# Edits to a nanobody against bacterial acylphosphatase

Target, bacterial acylphosphatase: MCGRPGDDGDMRSAVDVTVTGRVQGVSFRYYADREADRLGVAGWVRNEPDGTVAAHVEGDPGAVAAFVRWCHDGPRLAHVEQVDVRDGTDQGLRSFGVR

Starting nanobody, numbered sequentially along the chain: QVQLVESGGGLVQPGGSLRLSCAASGFAFFLYAMNWVRQPPGKGLEWVSGINGDGSRTTYADSVEGRFTIIRDNDKKMVYLQMTSLKTEDTAVYYCAKDKTPVPRARGSLPGLDSEGQGTQVTVSS

Backbone model:
Amino acid sequence: MCGRPGDDGDMRSAVDVTVTGRVQGVSFRYYADREADRLGVAGWVRNEPDGTVAAHVEGDPGAVAAFVRWCHDGPRLAHVEQVDVRDGTDQGLRSFGVR
Amino acid sequence: QVQLVESGGGLVQPGGSLRLSCAASGFAFFLYAMNWVRQPPGKGLEWVSGINGDGSRTTYADSVEGRFTIIRDNDKKMVYLQMTSLKTEDTAVYYCAKDKTPVPRARGSLPGLDSEGQGTQVTVSS
Repeated sequence: MCGRPGDDGDMRSAVDVTVTGRVQGVSFRYYADREADRLGVAGWVRNEPDGTVAAHVEGDPGAVAAFVRWCHDGPRLAHVEQVDVRDGTDQGLRSFGVR
Repeated sequence: QVQLVESGGGLVQPGGSLRLSCAASGFAFFLYAMNWVRQPPGKGLEWVSGINGDGSRTTYADSVEGRFTIIRDNDKKMVYLQMTSLKTEDTAVYYCAKDKTPVPRARGSLPGLDSEGQGTQVTVSS
């Protein structure tokens, strides 16, 4: 846990995720939204023109890690080939949205 | 663009110590398990040690347990391998390797490695 005087005391993490594979048209965004709710993370997910799925995920570091772990599997119809994860900026989001 | 750069190798006598370093960039370092693997002369890759993303769990090959310590610093994006009581059998090129997922490794198995550096030579000799 990072030390912070006078703040909430919990460290938040933020990451930007790119999921590559047969990942569009398989309800990826719908199930990502449900997974985010289950894990209590905030952010968003969208389809990209290049066929990938992009997500921004922020919240408790353990919950963020669990969301990224889920992305490697994806929904039943998806075939995930690669998950690229970069440090993101905590935007202070309070919910997860499909875009 | 994942980059892993190993350093700290060298020539050391049996019973000696070395500390290897690995500088990481290009990915969300804190999420991923990191590993040391080595390649002894004329042999294949051998897994040495692993550490999970937050550093709370470490694992070691039987041949190095009690002598080597894996450490990470997520603020500096560094992994270290503190080696003590070195033996001639520890002679190898040592590589730092990123795991594909943020999941702890089973002991004694090669992980599903995503990327690895160019390595640093450790030679244990009189």

All structures and binding outcomes described here are computed predictions, not measurements.

## Phe27Glu/Val103Glu

In the starting binder, the first reference, Phe27 grazes target Val85 and Asp87, and Val103 rests against target Arg69. With Phe27Glu/Val103Glu, the binder is predicted to bind less tightly. No reliable pose emerges. Glu27 may be repelled by Asp87, and any attraction between Glu103 and Arg69 apparently fails to compensate.

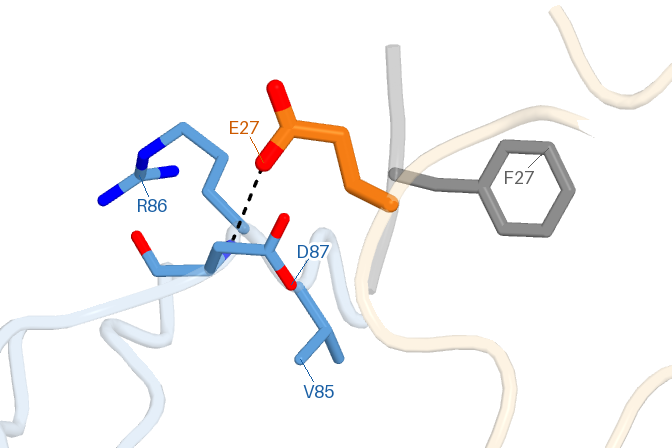
Phe27Glu near target Val85, Arg86 and Asp87, with the old side chain gray, the new one orange and target residues blue. Only one of the repeated predictions is pictured each time, with dashes for its possible hydrogen bonds; the description keeps to bonds found in a majority of the models.

## Tyr32Trp/Thr101Leu

Binder Tyr32 contacts target Val85, and Thr101 contacts target His72. Tyr32Trp/Thr101Leu weakens predicted binding. The binder's placement becomes uncertain. Both replacements are larger and may crowd the interface.

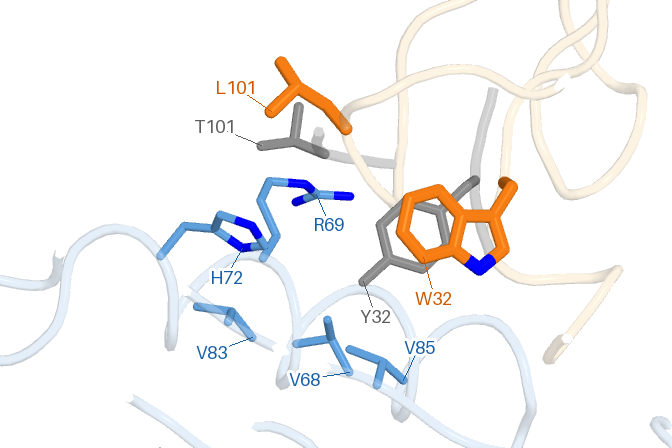
Tyr32Trp/Thr101Leu with target Val68, Arg69, His72, Val83 and Val85.

## Phe30Leu/Leu31Ile

Binder Phe30 lies against target Ser13 and Val15, and Leu31 against target Ala65, Val68 and Val85. Phe30Leu/Leu31Ile is expected to weaken binding. New contacts cannot be assigned. Both edits preserve hydrophobicity, which suggests that shape matters at one or both positions.

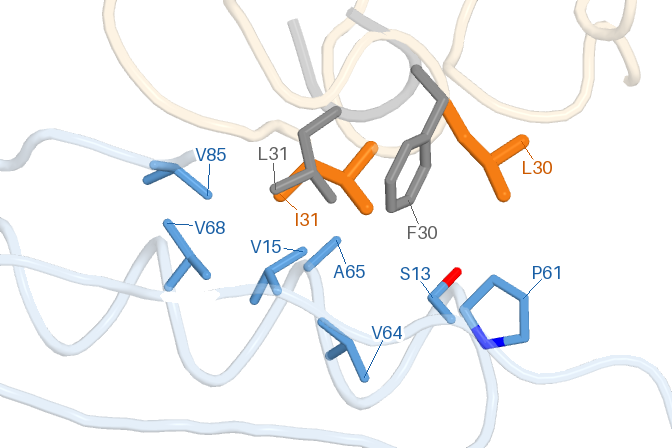
Phe30Leu/Leu31Ile amid target residues including Ser13, Val15, Ala65 and Val85.

## Ala28Arg/Tyr32Val

Binder Ala28 sits on target strand residues Val85, Arg86 and Asp87, with a backbone-to-backbone hydrogen bond to Val85, which binder Tyr32 also touches. The variant's modelled grip is looser than before. Its pose is unresolved, but arginine may be too bulky for this strand, and valine too short to reach it.

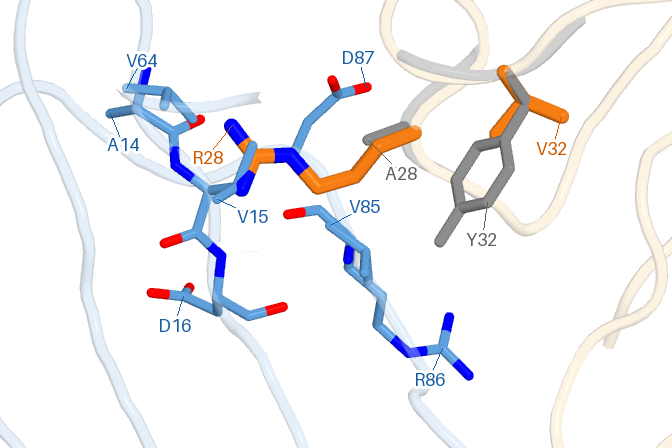
Ala28Arg/Tyr32Val laid onto the reference pose, near target Val15, Val85, Arg86 and Asp87.

## Tyr32Met/Pro102Ile

Binder Tyr32 leans on target Val85, while Pro102 only brushes target Ala65. With Tyr32Met/Pro102Ile, the binder is predicted to bind less tightly. It has no dependable placement. Losing the aromatic ring, proline's backbone constraint or both could be responsible.

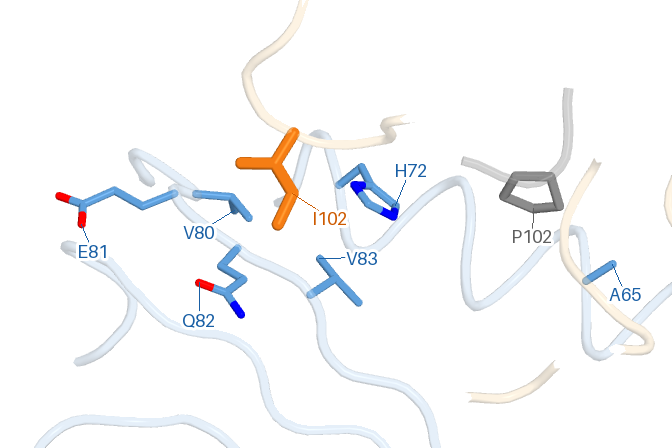
Pro102Ile laid onto the reference pose, near target Ala65, His72 and Val83.

## Gly53His/Pro104Gly

Neither Gly53 nor Pro104 of the binder touches the target steadily. Gly53His/Pro104Gly strengthens predicted binding, and this design becomes the reference.

His53 only grazes target Ala65 and Gly104 makes no steady contact, but the pose shifts. Binder Phe30 gains target helix residues Pro61 and Val64, and the Pro102 backbone hydrogen-bonds to target His72. Binder Ala28 loses its hydrogen bond and its packing against target Val85 and Arg86. Altered loop flexibility may permit this reseating, though neither edit can be credited alone.

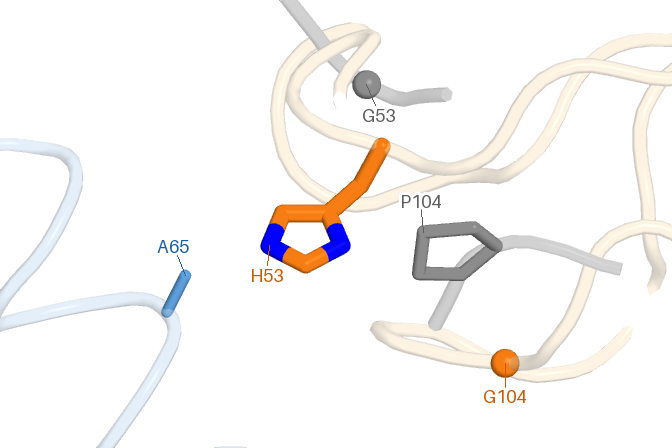
Gly53His/Pro104Gly with target Ala65.

## Phe27Arg/Pro102Lys

Binder Phe27 skims target Asp87. Pro102 now nestles among target Val68, His72, Val83 and Val85, with its hydrogen bond to His72. Phe27Arg/Pro102Lys is expected to weaken binding greatly. No clear pose results, plausibly because lysine brings a charge into a largely nonpolar patch.

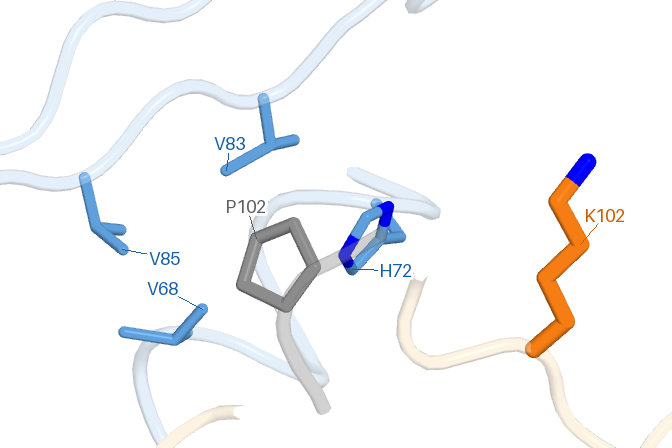
Pro102Lys laid onto the reference pose, with target Val68, His72, Val83 and Val85.

## Phe27Asn/Val103Trp

Binder Phe27 lightly touches target Asp87, and Val103 lies along the target helix at Ala65, Val68 and Arg69. The variant's predicted grip is looser than before. Its contacts are uncertain, but tryptophan may not fit the space that valine occupies.

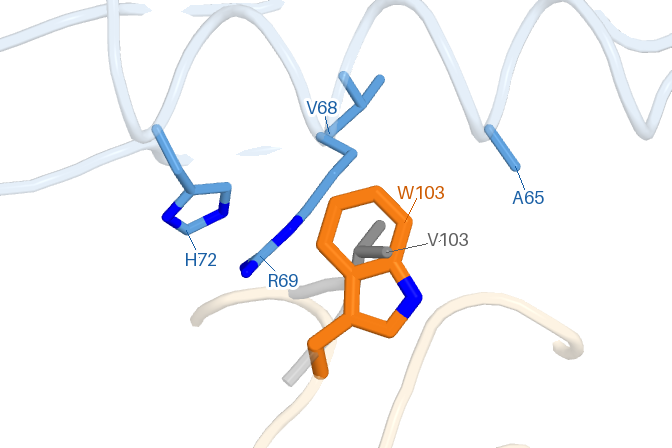
Val103Trp with target Ala65, Val68, Arg69 and His72.

## His53Phe/Pro102Glu

Binder His53 brushes target Ala65, and Pro102 occupies the valine-rich patch beside target His72. With His53Phe/Pro102Glu, the binder is predicted to bind far less tightly. It cannot be placed reliably. As with lysine, burying a charge at position 102 is a likely cost, although Phe53 may contribute.

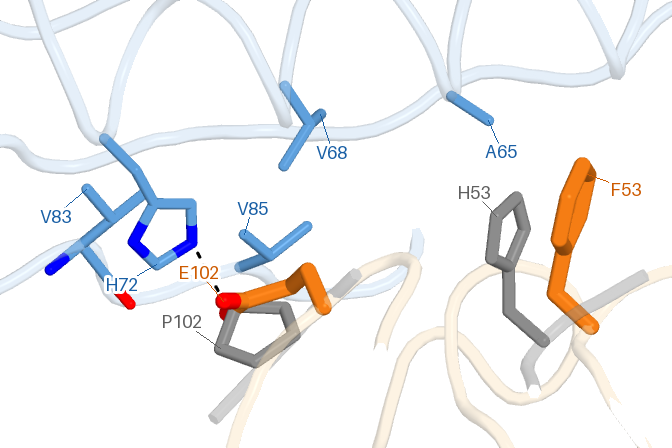
His53Phe/Pro102Glu with target Ala65, Val68, His72, Val83 and Val85.

## Ala28Arg/Val103Ile

Binder Ala28 now only skims target Val15 and Asp87, while Val103 meets target Ala65, Val68 and Arg69. Ala28Arg/Val103Ile sharply weakens computed binding. The pose is again undetermined. Both designs containing Arg28 fare worse, suggesting a poor fit despite the nearby acidic Asp87, but neither isolates that edit.

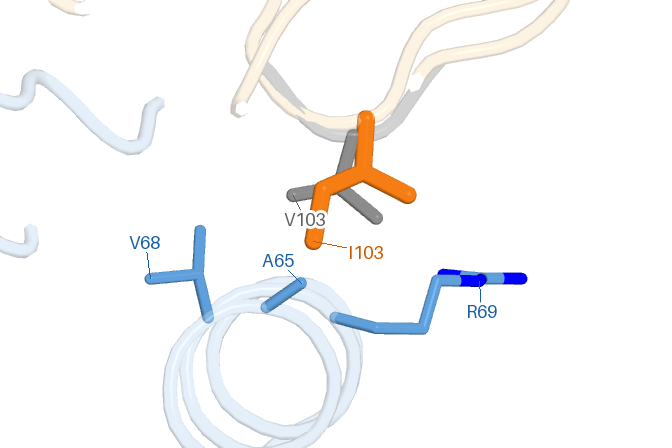
Val103Ile laid onto the reference pose, with target Ala65, Val68 and Arg69.

## His53Asp/Arg57Ser

Binder His53 grazes target Ala65, and Arg57 has no steady target contact. His53Asp/Arg57Ser is expected to weaken binding. Asp53 forms a salt bridge with target Arg69, but binder Tyr32 loses its packing against target Val85. The new charge pair may be worth less than the lost hydrophobic contact.

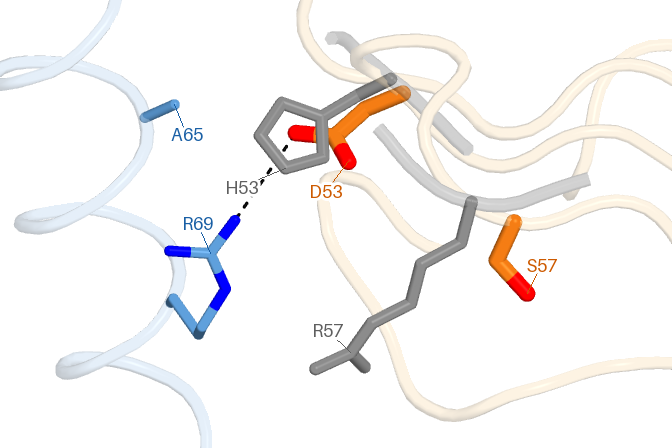
His53Asp/Arg57Ser with target Ala65 and Arg69.

## Phe27Leu/Phe30Asn

Binder Phe27 brushes target Asp87, while Phe30 spans target Ser13, Val15, Pro61 and Val64. The variant's modelled grip is much looser than before. No trustworthy pose remains. A small, polar asparagine probably cannot replace the ring that bridges strand and helix.

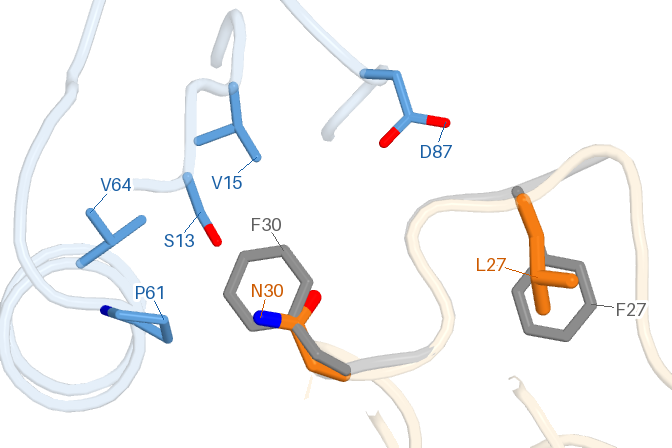
Phe27Leu/Phe30Asn laid onto the reference pose, with target Ser13, Val15, Pro61, Val64 and Asp87.

## Ala28Pro/Arg107Thr

Binder Ala28 has marginal contact with target Val15 and Asp87, and Arg107 has no steady target partner. With Ala28Pro/Arg107Thr, the binder is predicted to bind more tightly and becomes the reference.

Pro28 settles against target Val15, Val85, Arg86 and Asp87, recovering strand packing lost when the pose shifted. Its compact ring plausibly adds nonpolar surface while stiffening the loop. Thr107 makes no steady contact, but an indirect contribution remains possible.

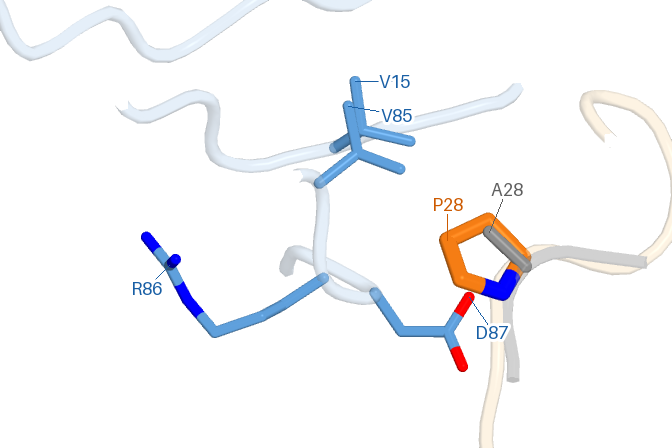
Ala28Pro with target Val15, Val85, Arg86 and Asp87.

## Ser109Asp/Gly112His

Binder Ser109 and Gly112 make no lasting contact with the target. Ser109Asp/Gly112His leaves predicted binding essentially unchanged, and the reference stands. Neither new residue engages the target, which probably explains the tolerance.

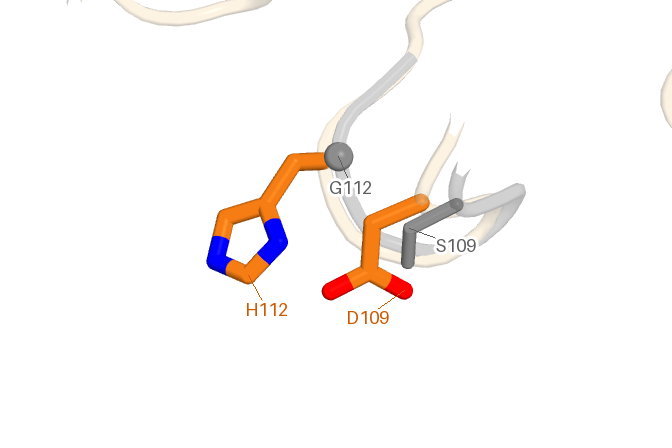
Ser109Asp/Gly112His, with no target residue close enough to draw.

## Arg57Ser/Ser109Asp

Binder Arg57 and Ser109 both lack steady target contacts. Arg57Ser/Ser109Asp is expected to leave binding about as is, and is not carried forward. The replacements also stay off the interface, where the shift toward negative charge seems to matter little.

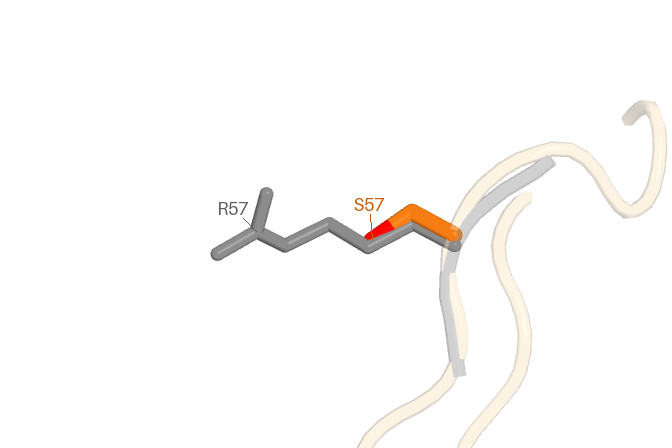
Arg57Ser, with no target residue near enough to show.

## His53Asp/Pro102Val

Binder His53 skims target Ala65 and Arg69. Pro102 rests on target Val68, His72 and Val85 and keeps its hydrogen bond to His72. The variant's predicted grip is far looser than before. Its pose is unresolved. Valine is nonpolar, so proline's ring geometry may matter beyond hydrophobicity, although Asp53 also appears in an earlier weakened design.

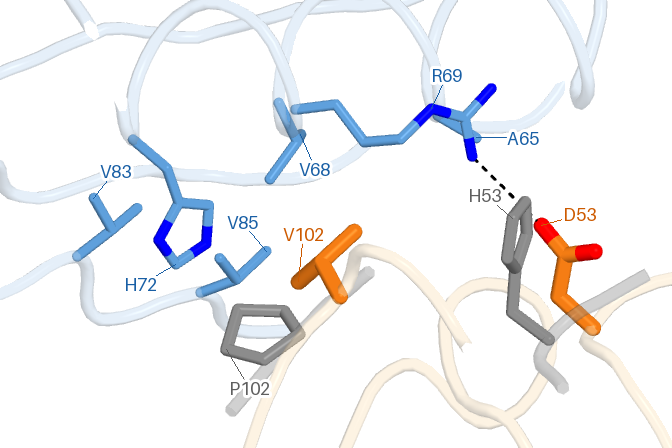
His53Asp/Pro102Val amid target residues including Val68, Arg69, His72 and Val85.

## Arg57Ser/Pro111Ser

Neither Arg57 nor Pro111 of the binder contacts the target consistently. With Arg57Ser/Pro111Ser, the binder is predicted to bind more tightly and becomes the reference. Neither serine makes a steady contact, though binder Leu31 now reaches target Val15. The contacts do not explain how the edits produce this gain.

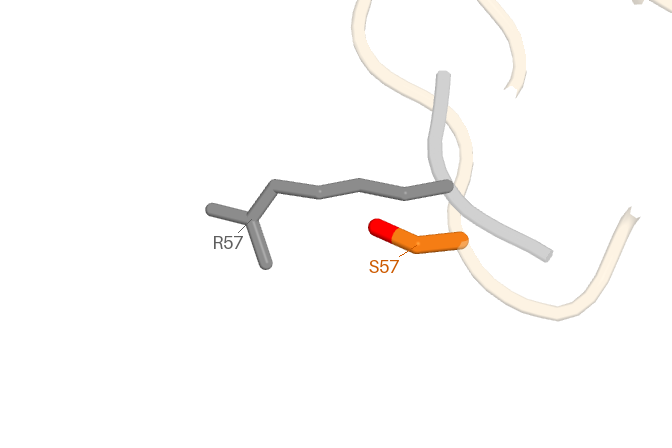
Arg57Ser, with no target residue within drawing range.

## Ala28Pro/Gly53His/Arg57Ser/Pro104Gly/Arg107Thr/Pro111Ser

The best design carries these six edits: QVQLVESGGGLVQPGGSLRLSCAASGFPFFLYAMNWVRQPPGKGLEWVSGINHDGSSTTYADSVEGRFTIIRDNDKKMVYLQMTSLKTEDTAVYYCAKDKTPVGRATGSLSGLDSEGQGTQVTVSS

It is predicted to bind far better than the starting nanobody, with moderate confidence in the modelled interface.

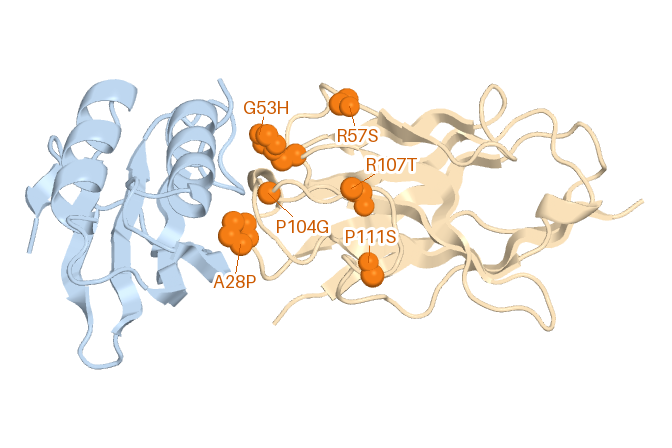
The final complex, with the target pale blue, the binder pale orange and side chains that differ from the start as orange spheres.

## What the target wants from a binder

The predictions favor closely fitted nonpolar side chains across the target's helix, from Pro61 to His72, and its neighbouring strands around Val15 and Val85.

In the binder's first loop, they favor a compact proline at 28 against target Val85 to Asp87, and an aromatic Phe30 between target Val15 and Val64. Binder Leu31 links target Val15, Ala65 and Val85, while Tyr32 also covers Val85. In the third loop, they favor Pro102 against target Val68, Val83 and Val85, with its backbone hydrogen-bonded to target His72, and a small hydrophobic Val103 along the helix. Binder His53, Ser57, Gly104, Thr107 and Ser111 accompany predicted gains with little or no direct contact, and may act through loop shape or simply be tolerated.

Because edits come in pairs, single-position preferences remain inferences. The predictions disfavor replacing Pro102, a small polar residue at 30, arginine at 28, and added bulk or charge at 103. Designs that replace Phe27, Leu31 or Tyr32 also fare worse, as does one that gains a salt bridge to target Arg69 while losing packing against target Val85.